The binder covers a patch of an AsnC family transcriptional regulator from Actinomycetes, where a helical stretch runs through a short loop into a strand. The patch mixes charged and hydrophobic side chains with stretches of backbone.

Target sequence: MPSSPDPVRPYASLDDTDRAILAELTMDGRLPNNALAERVGVAPSTCLARTRALRGCGAIRGFHAEVDPAAMGLPLQALISVRLSAHDRAVVDAFRARSVRLPGVVAVFHVAGADDYVLHVRAASADALRDFALDHLAVDPAVQHTQTSLIFEQVRGLG

Starting nanobody: QVQLQQSGGGLVQAGGSLRLSCAASGRTSSILLTGWFRQAPGKEREFVGGIRWSSGSTTYADSVRGRFTISRDDAKATVYLQMNSLKPEDTAVYYCATVTSTSSGGIETLTFIWGQGTQVTVSS

Modelled complex:
């Protein structure tokens, strides 16, 4: 039992019930509390308290709808790999802060390897995607190189 | 591939004008955008303005809007930066850069090619 109450590693204290709650909510985030409690084998009041604690500690970061981007008028998706010209902390931090706010950006990944970032972007058309790269990335003097790879299909894995 | 040669620059009094040139050679048909950037001593490089190659559409940083004009000569594959009403704070090394494109199989790669830079000094 990792019984240490190490404040920088709160997840070490999660038990089998907590992990079962996480697993069920990963499959269905709208599962009612009574049904969740039944599946994990605890009283409904215990399940509710545990779920609130999992949110409070950050193990559950939130609940969100999984939406078809085409329904939002953004049917095209791409991964844009970005290489920065300098790697000091100020340049990297500024790029990260700016990129999460760009229109159409779904996620920003700081990666190892030849490139520094990968942006997951949704757009209305191929022209809009190119305009995104030109208007928001190519004008940034910190950006040395980008590569846009169209996503033909995204399939959710079981984890 | 694309190579860039800059020309122009120099010393000018405040209120004066200069024209910078950025001549591209090589696979110039792959150019999507030519932009101008500047870097003053002790400052980070900043975008000044750019021109889209296909449409001729221009964009400018707020600090130069109305004073600087970008134009092109398609036959020479050359982009110009006309700088009017120059101020001492416009003093910097000016760089042109092109964004070139290659694409295949749903992958588009954009690459920056930089010119060598030219000094512009505006005396008060």
């Amino acid at each position: 039992m990792p019984s240490s109450p190490d404040p920088v590693r709160p997840y070490a204290s999660l038990d089998d019930t907590d992990r079962a709650i996480l697993a069920e909510l990963t499959m269905d985030g709208r599962l009612p509390n009574n049904a969740l409690a039944e599946r994990v084998g605890v009283a409904p009041s215990t399940c509710l308290a545990r779920t609130r604690a999992l949110r409070g500690c950050g193990a559950i970061r939130g609940f969100h709808a999984e939406v078809d981007p085409a329904a939002m008028g953004l049917p095209l998706q791409a991964l844009i790999s970005v290489r920065l010209s300098a790697h000091d902390r100020a340049v990297v931090d500024a790029f990260r802060a700016r990129s999460v706010r760009l229109p159409g950006v779904v996620a920003v990944f700081h990666v190892a390897g030849a490139d520094d970032y990968v942006l997951h972007v949704r757009a209305a058309s191929a022209d809009a995607l190119r305009d995104f790269a030109l208007d928001h990335l190519a004008v940034d003097p910190a950006v040395q190189h980008t590569q846009t790879s169209l996503i033909f299909e995204q399939v959710r894995g079981l984890g | 591939q694309v190579q860039l040669q800059q020309s122009g620059g120099g010393l000018v009094q405040a209120g004066g004008s200069l024209r910078l040139s950025c001549a591209a050679s090589g696979r110039t048909s792959s150019i999507l955008l030519t932009g101008w950037f500047r870097q003053a001593p002790g400052k980070e490089r900043e975008f000044v303005g750019g021109i889209r190659w296909s449409s001729g559409s221009t964009t400018y940083a707020d600090s130069v809007r109305g004073r600087f004009t970008i134009s092109r000569d398609d036959a020479k594959a050359t982009v110009y930066l006309q700088m009017n009403s120059l101020k001492p704070e416009d003093t910097a090394v000016y760089y042109c850069a092109t964004v070139t494109s290659t694409s295949s199989g749903g992958i588009e790669t954009l690459t920056f090619i930089w010119g060598q830079g030219t000094q512009v000094t505006v005396s008060s």

All structures and binding outcomes here are predictions, with no experiment behind them. Residues are numbered sequentially along each chain, not by an antibody scheme. Each step makes swaps in the baseline, the best binder so far. The first baseline is the starting nanobody, which has no reliable pose on the target, so its contacts are unknown.

## Step 1: Leu110 to Asn, Thr111 to Leu

These swaps exchange the hydrophobic and polar character of neighbors in the binder's CDR3. The variant is predicted to stick to the target less well than the baseline, and both swaps are dropped. Its placement is uncertain too, so contacts offer no explanation.

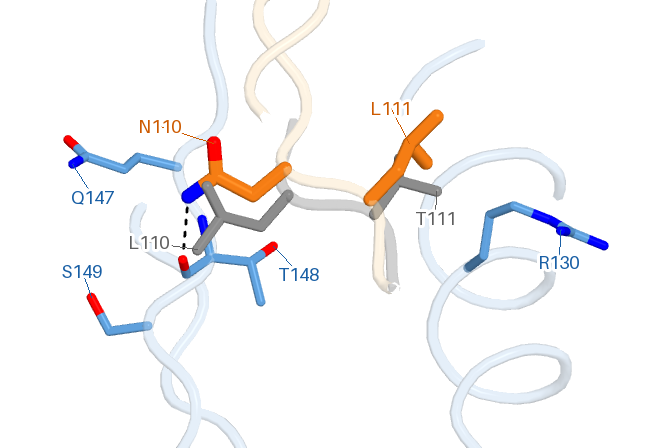
Leu110 to Asn and Thr111 to Leu near target Arg130 and Gln147 to Ser149, with the old binder laid onto the new pose, old side chains gray, new ones orange and target residues blue. Only one of the repeated predictions is pictured each time, with dashes for its possible hydrogen bonds; the discussion ignores those that don't recur across predictions.

## Step 2: Gly105 to Tyr, Glu108 to Pro

CDR3 trades a flexible glycine and an acid for two rings. Relative to the baseline, the pair lowers predicted affinity and is discarded. No dependable pose emerges, though both swaps could restrict the shapes the loop can take.

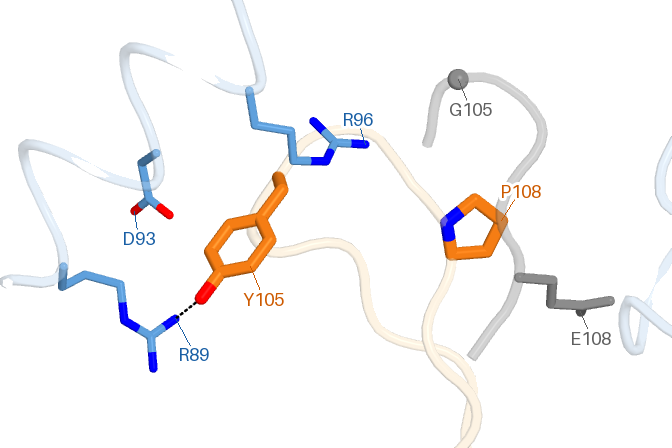
Gly105 to Tyr and Glu108 to Pro near target Arg89, Asp93 and Arg96, with the old binder overlaid on the new pose.

## Step 3: Leu32 to Ala, Glu108 to Pro

The same proline now comes with a shortened side chain in CDR1. This variant is expected to bind worse and is set aside, again without a settled pose. Proline removes both a charge and a backbone NH, and either loss may matter.

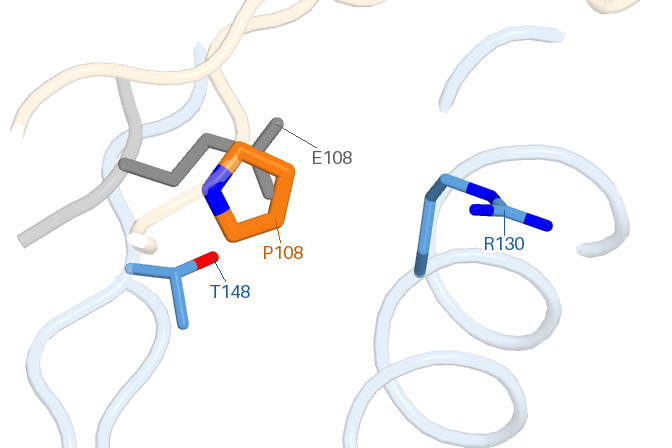
Glu108 to Pro, shown with target Arg130 and Thr148.

## Step 4: Leu32 to Val, Arg52 to Tyr

CDR1 gets a smaller hydrophobic residue, and CDR2 trades a positive charge for an aromatic ring. Against the target, the variant is predicted to perform worse than the baseline, so neither swap stays. No trustworthy contacts show which is responsible.

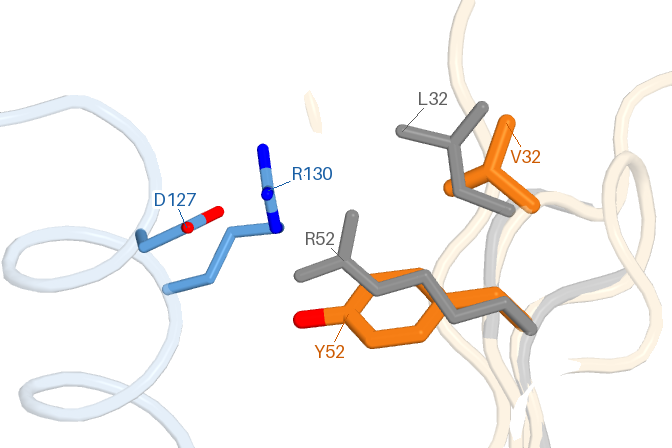
Leu32 to Val and Arg52 to Tyr near target Asp127 and Arg130, with the old binder overlaid on the new pose.

## Step 5: Val99 to Asn, Ile107 to Gly

Both swaps remove branched hydrophobic side chains from CDR3. With them, the binder is expected to underperform the baseline, which stands. Lost packing surface or a floppier loop could be the cause, but the pose is too uncertain to tell.

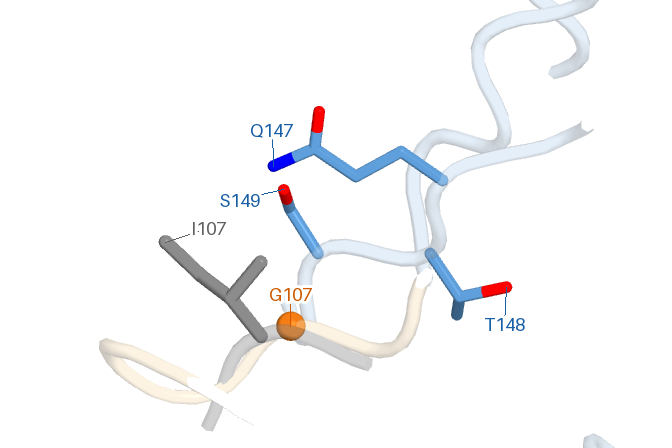
Ile107 to Gly, shown with target Gln147, Thr148 and Ser149.

## Step 6: Gly105 to Lys, Ile107 to Pro

Here CDR3 gains a positive charge and a rigid backbone position. The modelled binder holds the target more weakly than the baseline, and the pair is dropped. Its pose is unresolved, though proline may limit how far the loop can extend.

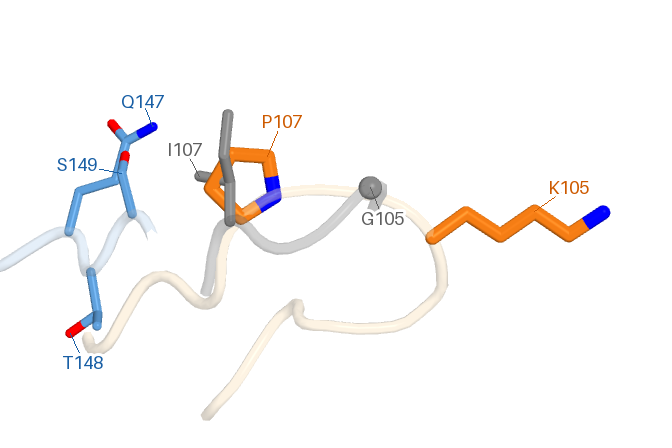
Gly105 to Lys and Ile107 to Pro, shown with target Gln147, Thr148 and Ser149.

## Step 7: Glu108 to Asp, Phe112 to Met

In CDR3, the acid shortens and an aromatic ring becomes a flexible hydrophobic chain. Predicted affinity stays about level, and the baseline is retained. There is still no firm pose, but preserving the charge at 108 may be why this pair is tolerated.

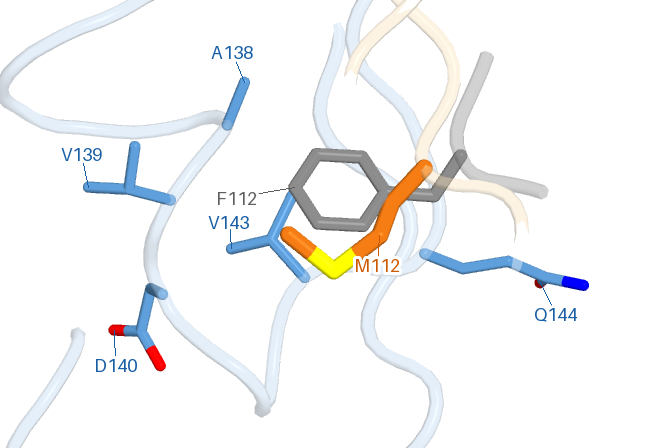
Phe112 to Met, shown with target Ala138, Val139, Asp140, Val143 and Gln144.

## Step 8: Thr109 to Ile, Phe112 to Glu

One CDR3 position turns hydrophobic and another acidic. Computed binding is about the same, so neither swap is carried forward.

This variant does have identifiable contacts. Binder Ile109 rests against target Arg130 and Leu134, while binder Glu112 touches target Ala126 and hydrogen-bonds to its backbone. Glu112 also lies close to target Asp127, and repulsion between those acids may offset the new contacts.

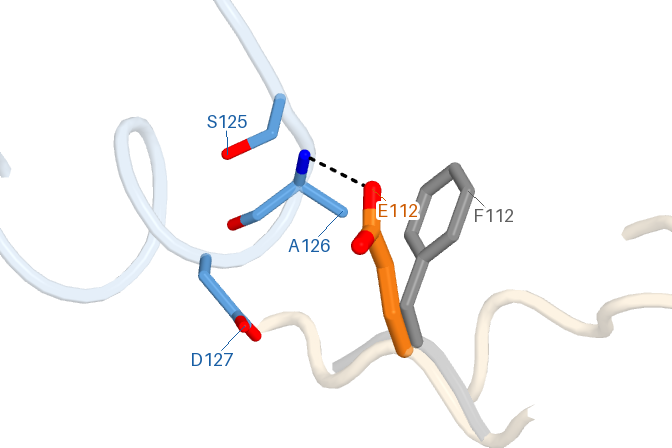
Phe112 to Glu near target Ser125, Ala126 and Asp127, with the old binder overlaid on the new pose.

## Step 9: Arg52 to Tyr, Glu108 to Tyr

Tyrosines replace charged residues in CDR2 and CDR3. The variant is predicted to fall short of the baseline and is discarded. It has no clear placement, though the result would fit a need for one or both charges.

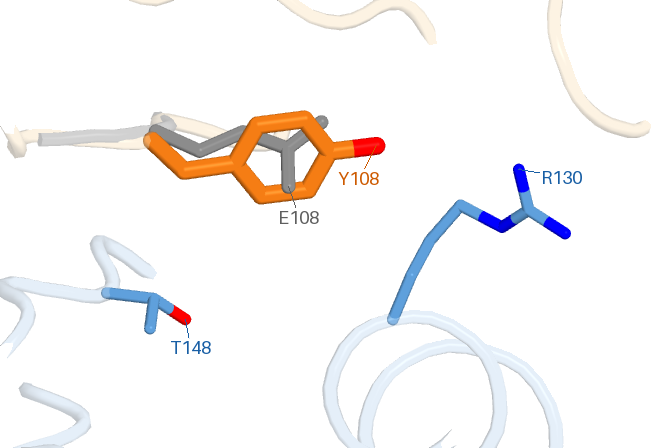
Glu108 to Tyr, shown with target Arg130 and Thr148.

## Step 10: Val99 to Ala, Glu108 to Arg

These swaps trim one CDR3 side chain and reverse the charge of another. A binder carrying both is expected to trail the baseline, so they are dropped. Without a reliable pose, the reversal is only a suspect.

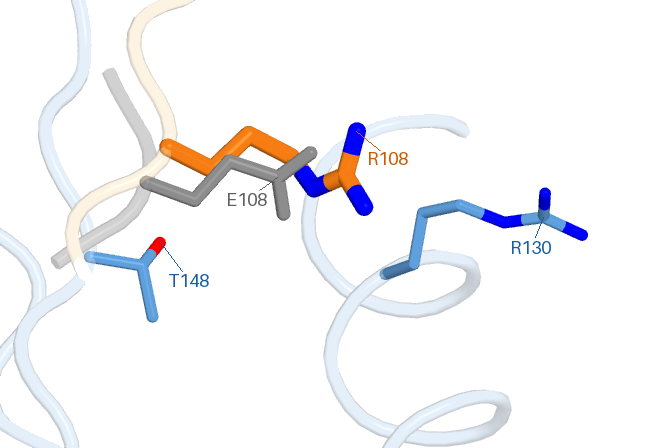
Glu108 to Arg, shown with target Arg130 and Thr148.

## Step 11: Leu33 to Tyr, Thr111 to Ser

CDR1 gains an aromatic ring, and CDR3 loses a methyl group while keeping its hydroxyl. The variant is predicted to stick about as well as the baseline, which stays. The swaps seem tolerated, but they do not settle the binder on the target.

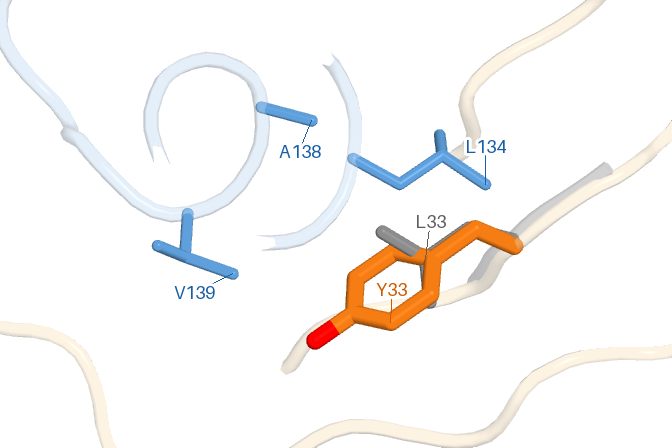
Leu33 to Tyr, shown with target Leu134, Ala138 and Val139.

## Step 12: Leu33 to Thr, Arg52 to Ser

Small hydroxyl side chains replace larger ones in CDR1 and CDR2. Together they reduce predicted affinity and are not kept. The pose remains uncertain, but the decline echoes steps 4 and 9, which also remove binder Arg52.

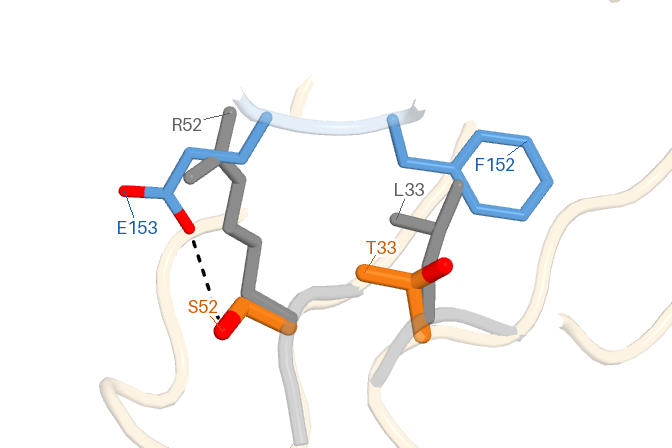
Leu33 to Thr and Arg52 to Ser near target Phe152 and Glu153, with the old binder overlaid on the new pose.

## Step 13: Gly106 to Met, Leu110 to Asp

CDR3 gains bulk at a glycine and an acid in place of a leucine. Modelled binding is weaker, and the baseline holds. No contacts can be trusted, although this result and step 1 would both fit position 110 disfavoring polar side chains.

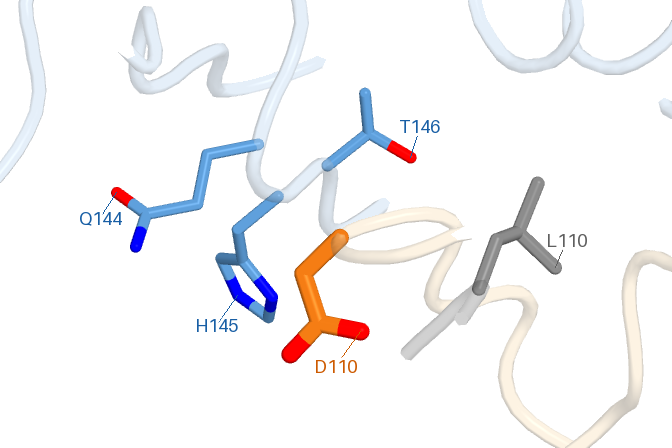
Leu110 to Asp near target Gln144, His145 and Thr146, with the old binder overlaid on the new pose.

## Step 14: Gly105 to Asp, Leu110 to Ile

This time CDR3 position 110 stays hydrophobic, and the acid goes to 105. The variant is predicted to perform below the baseline, has no firm pose and is dropped. Leucine's particular shape may matter, or the cost may come from losing Gly105, as it might in steps 2 and 6.

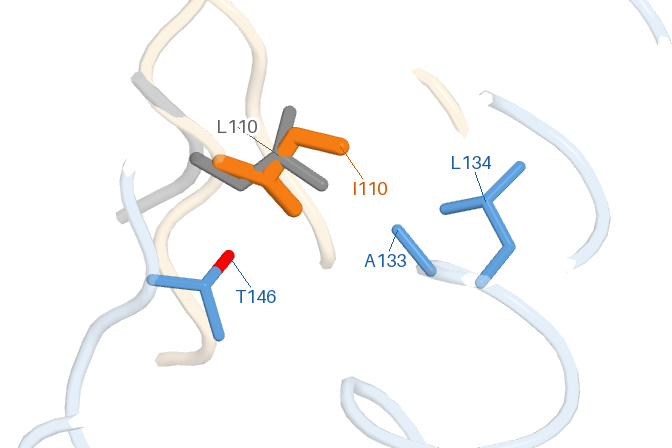
Leu110 to Ile, shown with target Ala133, Leu134 and Thr146.

## Step 15: Ile107 to Leu, Glu108 to Lys

A conservative CDR3 swap accompanies a charge reversal next door. With both included, the binder is expected to lag the baseline, and they are discarded. Contacts are again unknown, but variants lacking an acid at 108 consistently fare worse.

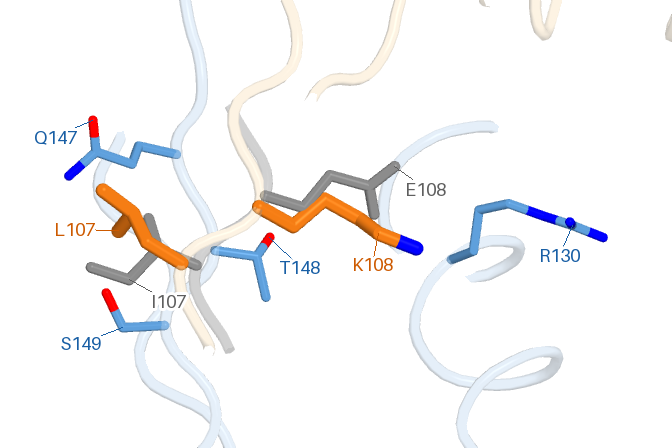
Ile107 to Leu and Glu108 to Lys, shown with target Arg130, Gln147, Thr148 and Ser149.

## Step 16: Thr102 to Glu, Phe112 to Lys

CDR3 takes on an acid and a base at positions whose earlier contacts are unknown. This binder is predicted to stick far better and becomes the baseline, with both swaps carried forward.

Binder Lys112 lies against target Ala138 and hydrogen-bonds to the backbone of target Ala138, Asp140 and Val143. Its own backbone pairs with that of target Gln144. Lysine's amine plausibly suits the backbone carbonyls exposed where the helix gives way to the loop, which phenylalanine, methionine and glutamate cannot serve as side-chain donors. Binder Glu102 makes no lasting target contact, but the swaps come together, so an indirect contribution remains possible.

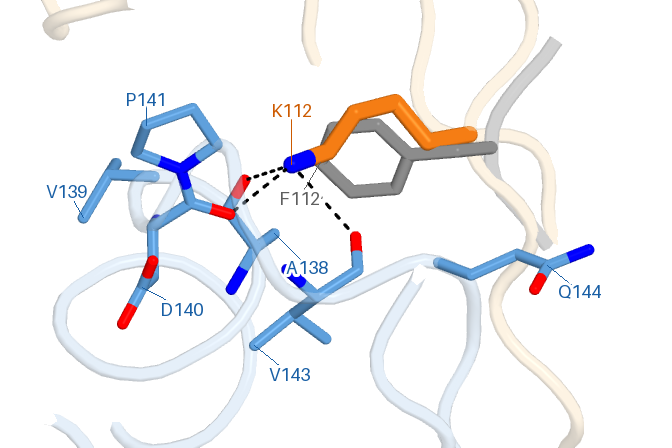
Phe112 to Lys, shown with target Ala138, Val139, Asp140, Pro141, Val143 and Gln144.

## Step 17: Leu32 to Glu, Thr109 to Asp

In the new baseline, CDR1's Leu32 sits against target Arg130 and Leu134, and CDR3's Thr109 hydrogen-bonds to target Gln147. Making both acidic raises predicted affinity, and this variant becomes the baseline.

Binder Glu32 forms a salt bridge with target Arg130 while still touching Leu134, so it appears to serve both a charged and a greasy neighbor. Binder Asp109 packs against and hydrogen-bonds to target His145 and Gln147. Nearby, binder Leu110 gains contact with target Ala133, and binder Lys112 adds a backbone hydrogen bond to target Gln144. Better polar pairing probably explains the gain, though neither swap is tested alone.

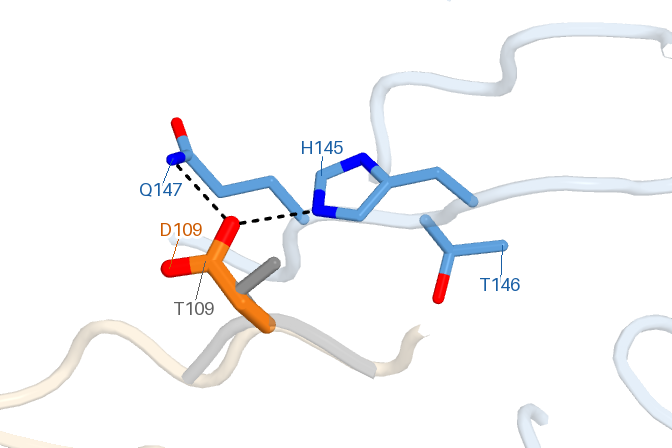
Thr109 to Asp, shown with target His145, Thr146 and Gln147.

## What the predictions favor

The best design carries Leu32 to Glu, Thr102 to Glu, Thr109 to Asp and Phe112 to Lys. It is predicted to bind far better than the start, with a confidently modelled interface.

Final nanobody: QVQLQQSGGGLVQAGGSLRLSCAASGRTSSIELTGWFRQAPGKEREFVGGIRWSSGSTTYADSVRGRFTISRDDAKATVYLQMNSLKPEDTAVYYCATVTSESSGGIEDLTKIWGQGTQVTVSS

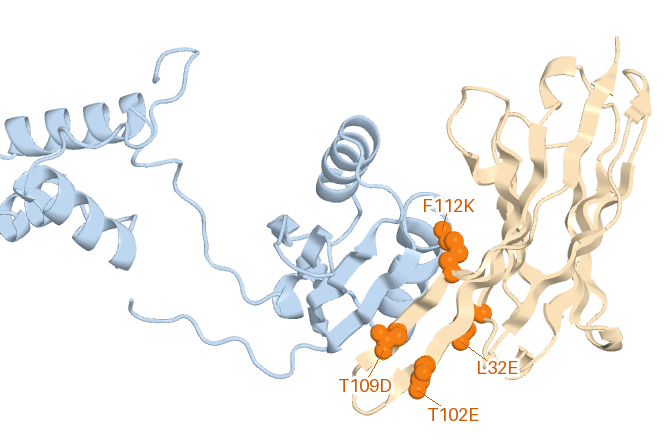
The whole final complex, with the target pale blue, the binder pale orange and side chains that differ from the start as orange spheres.

The predictions favor a CDR3 that runs along the target strand. Binder Gly106, Glu108, Leu110 and Lys112 pair their backbones with target Leu150, Thr148, Thr146 and Gln144, respectively. Between them, binder Ile107 packs against target Gln147, and Asp109 accepts hydrogen bonds from the strand's polar side chains. Position 112 suits a long, positive donor that reaches the backbone at the helix end.

On the helix, they favor matched charges: binder acids at 32 and 108 for target Arg130, and binder Arg52 for target Asp131 and Asp135. Hydrophobic contacts fill in the rest, with binder Leu110 on target Ala133 and Leu134, and binder Val99 on target Ala138. From the binder framework, Phe37 and Phe47 cover target Val139, while Phe37 and Arg45 meet target Pro141.

The predictions disfavor removing the acid at binder position 108, replacing Arg52, Gly105, Ile107 or Leu110, and putting proline in the pairing stretch. These cautions are tentative, since they come from paired swaps on a binder with no settled pose. Like charges facing each other are also worth avoiding, and binder Glu44 still sits near target Asp88, a mismatch no step tests.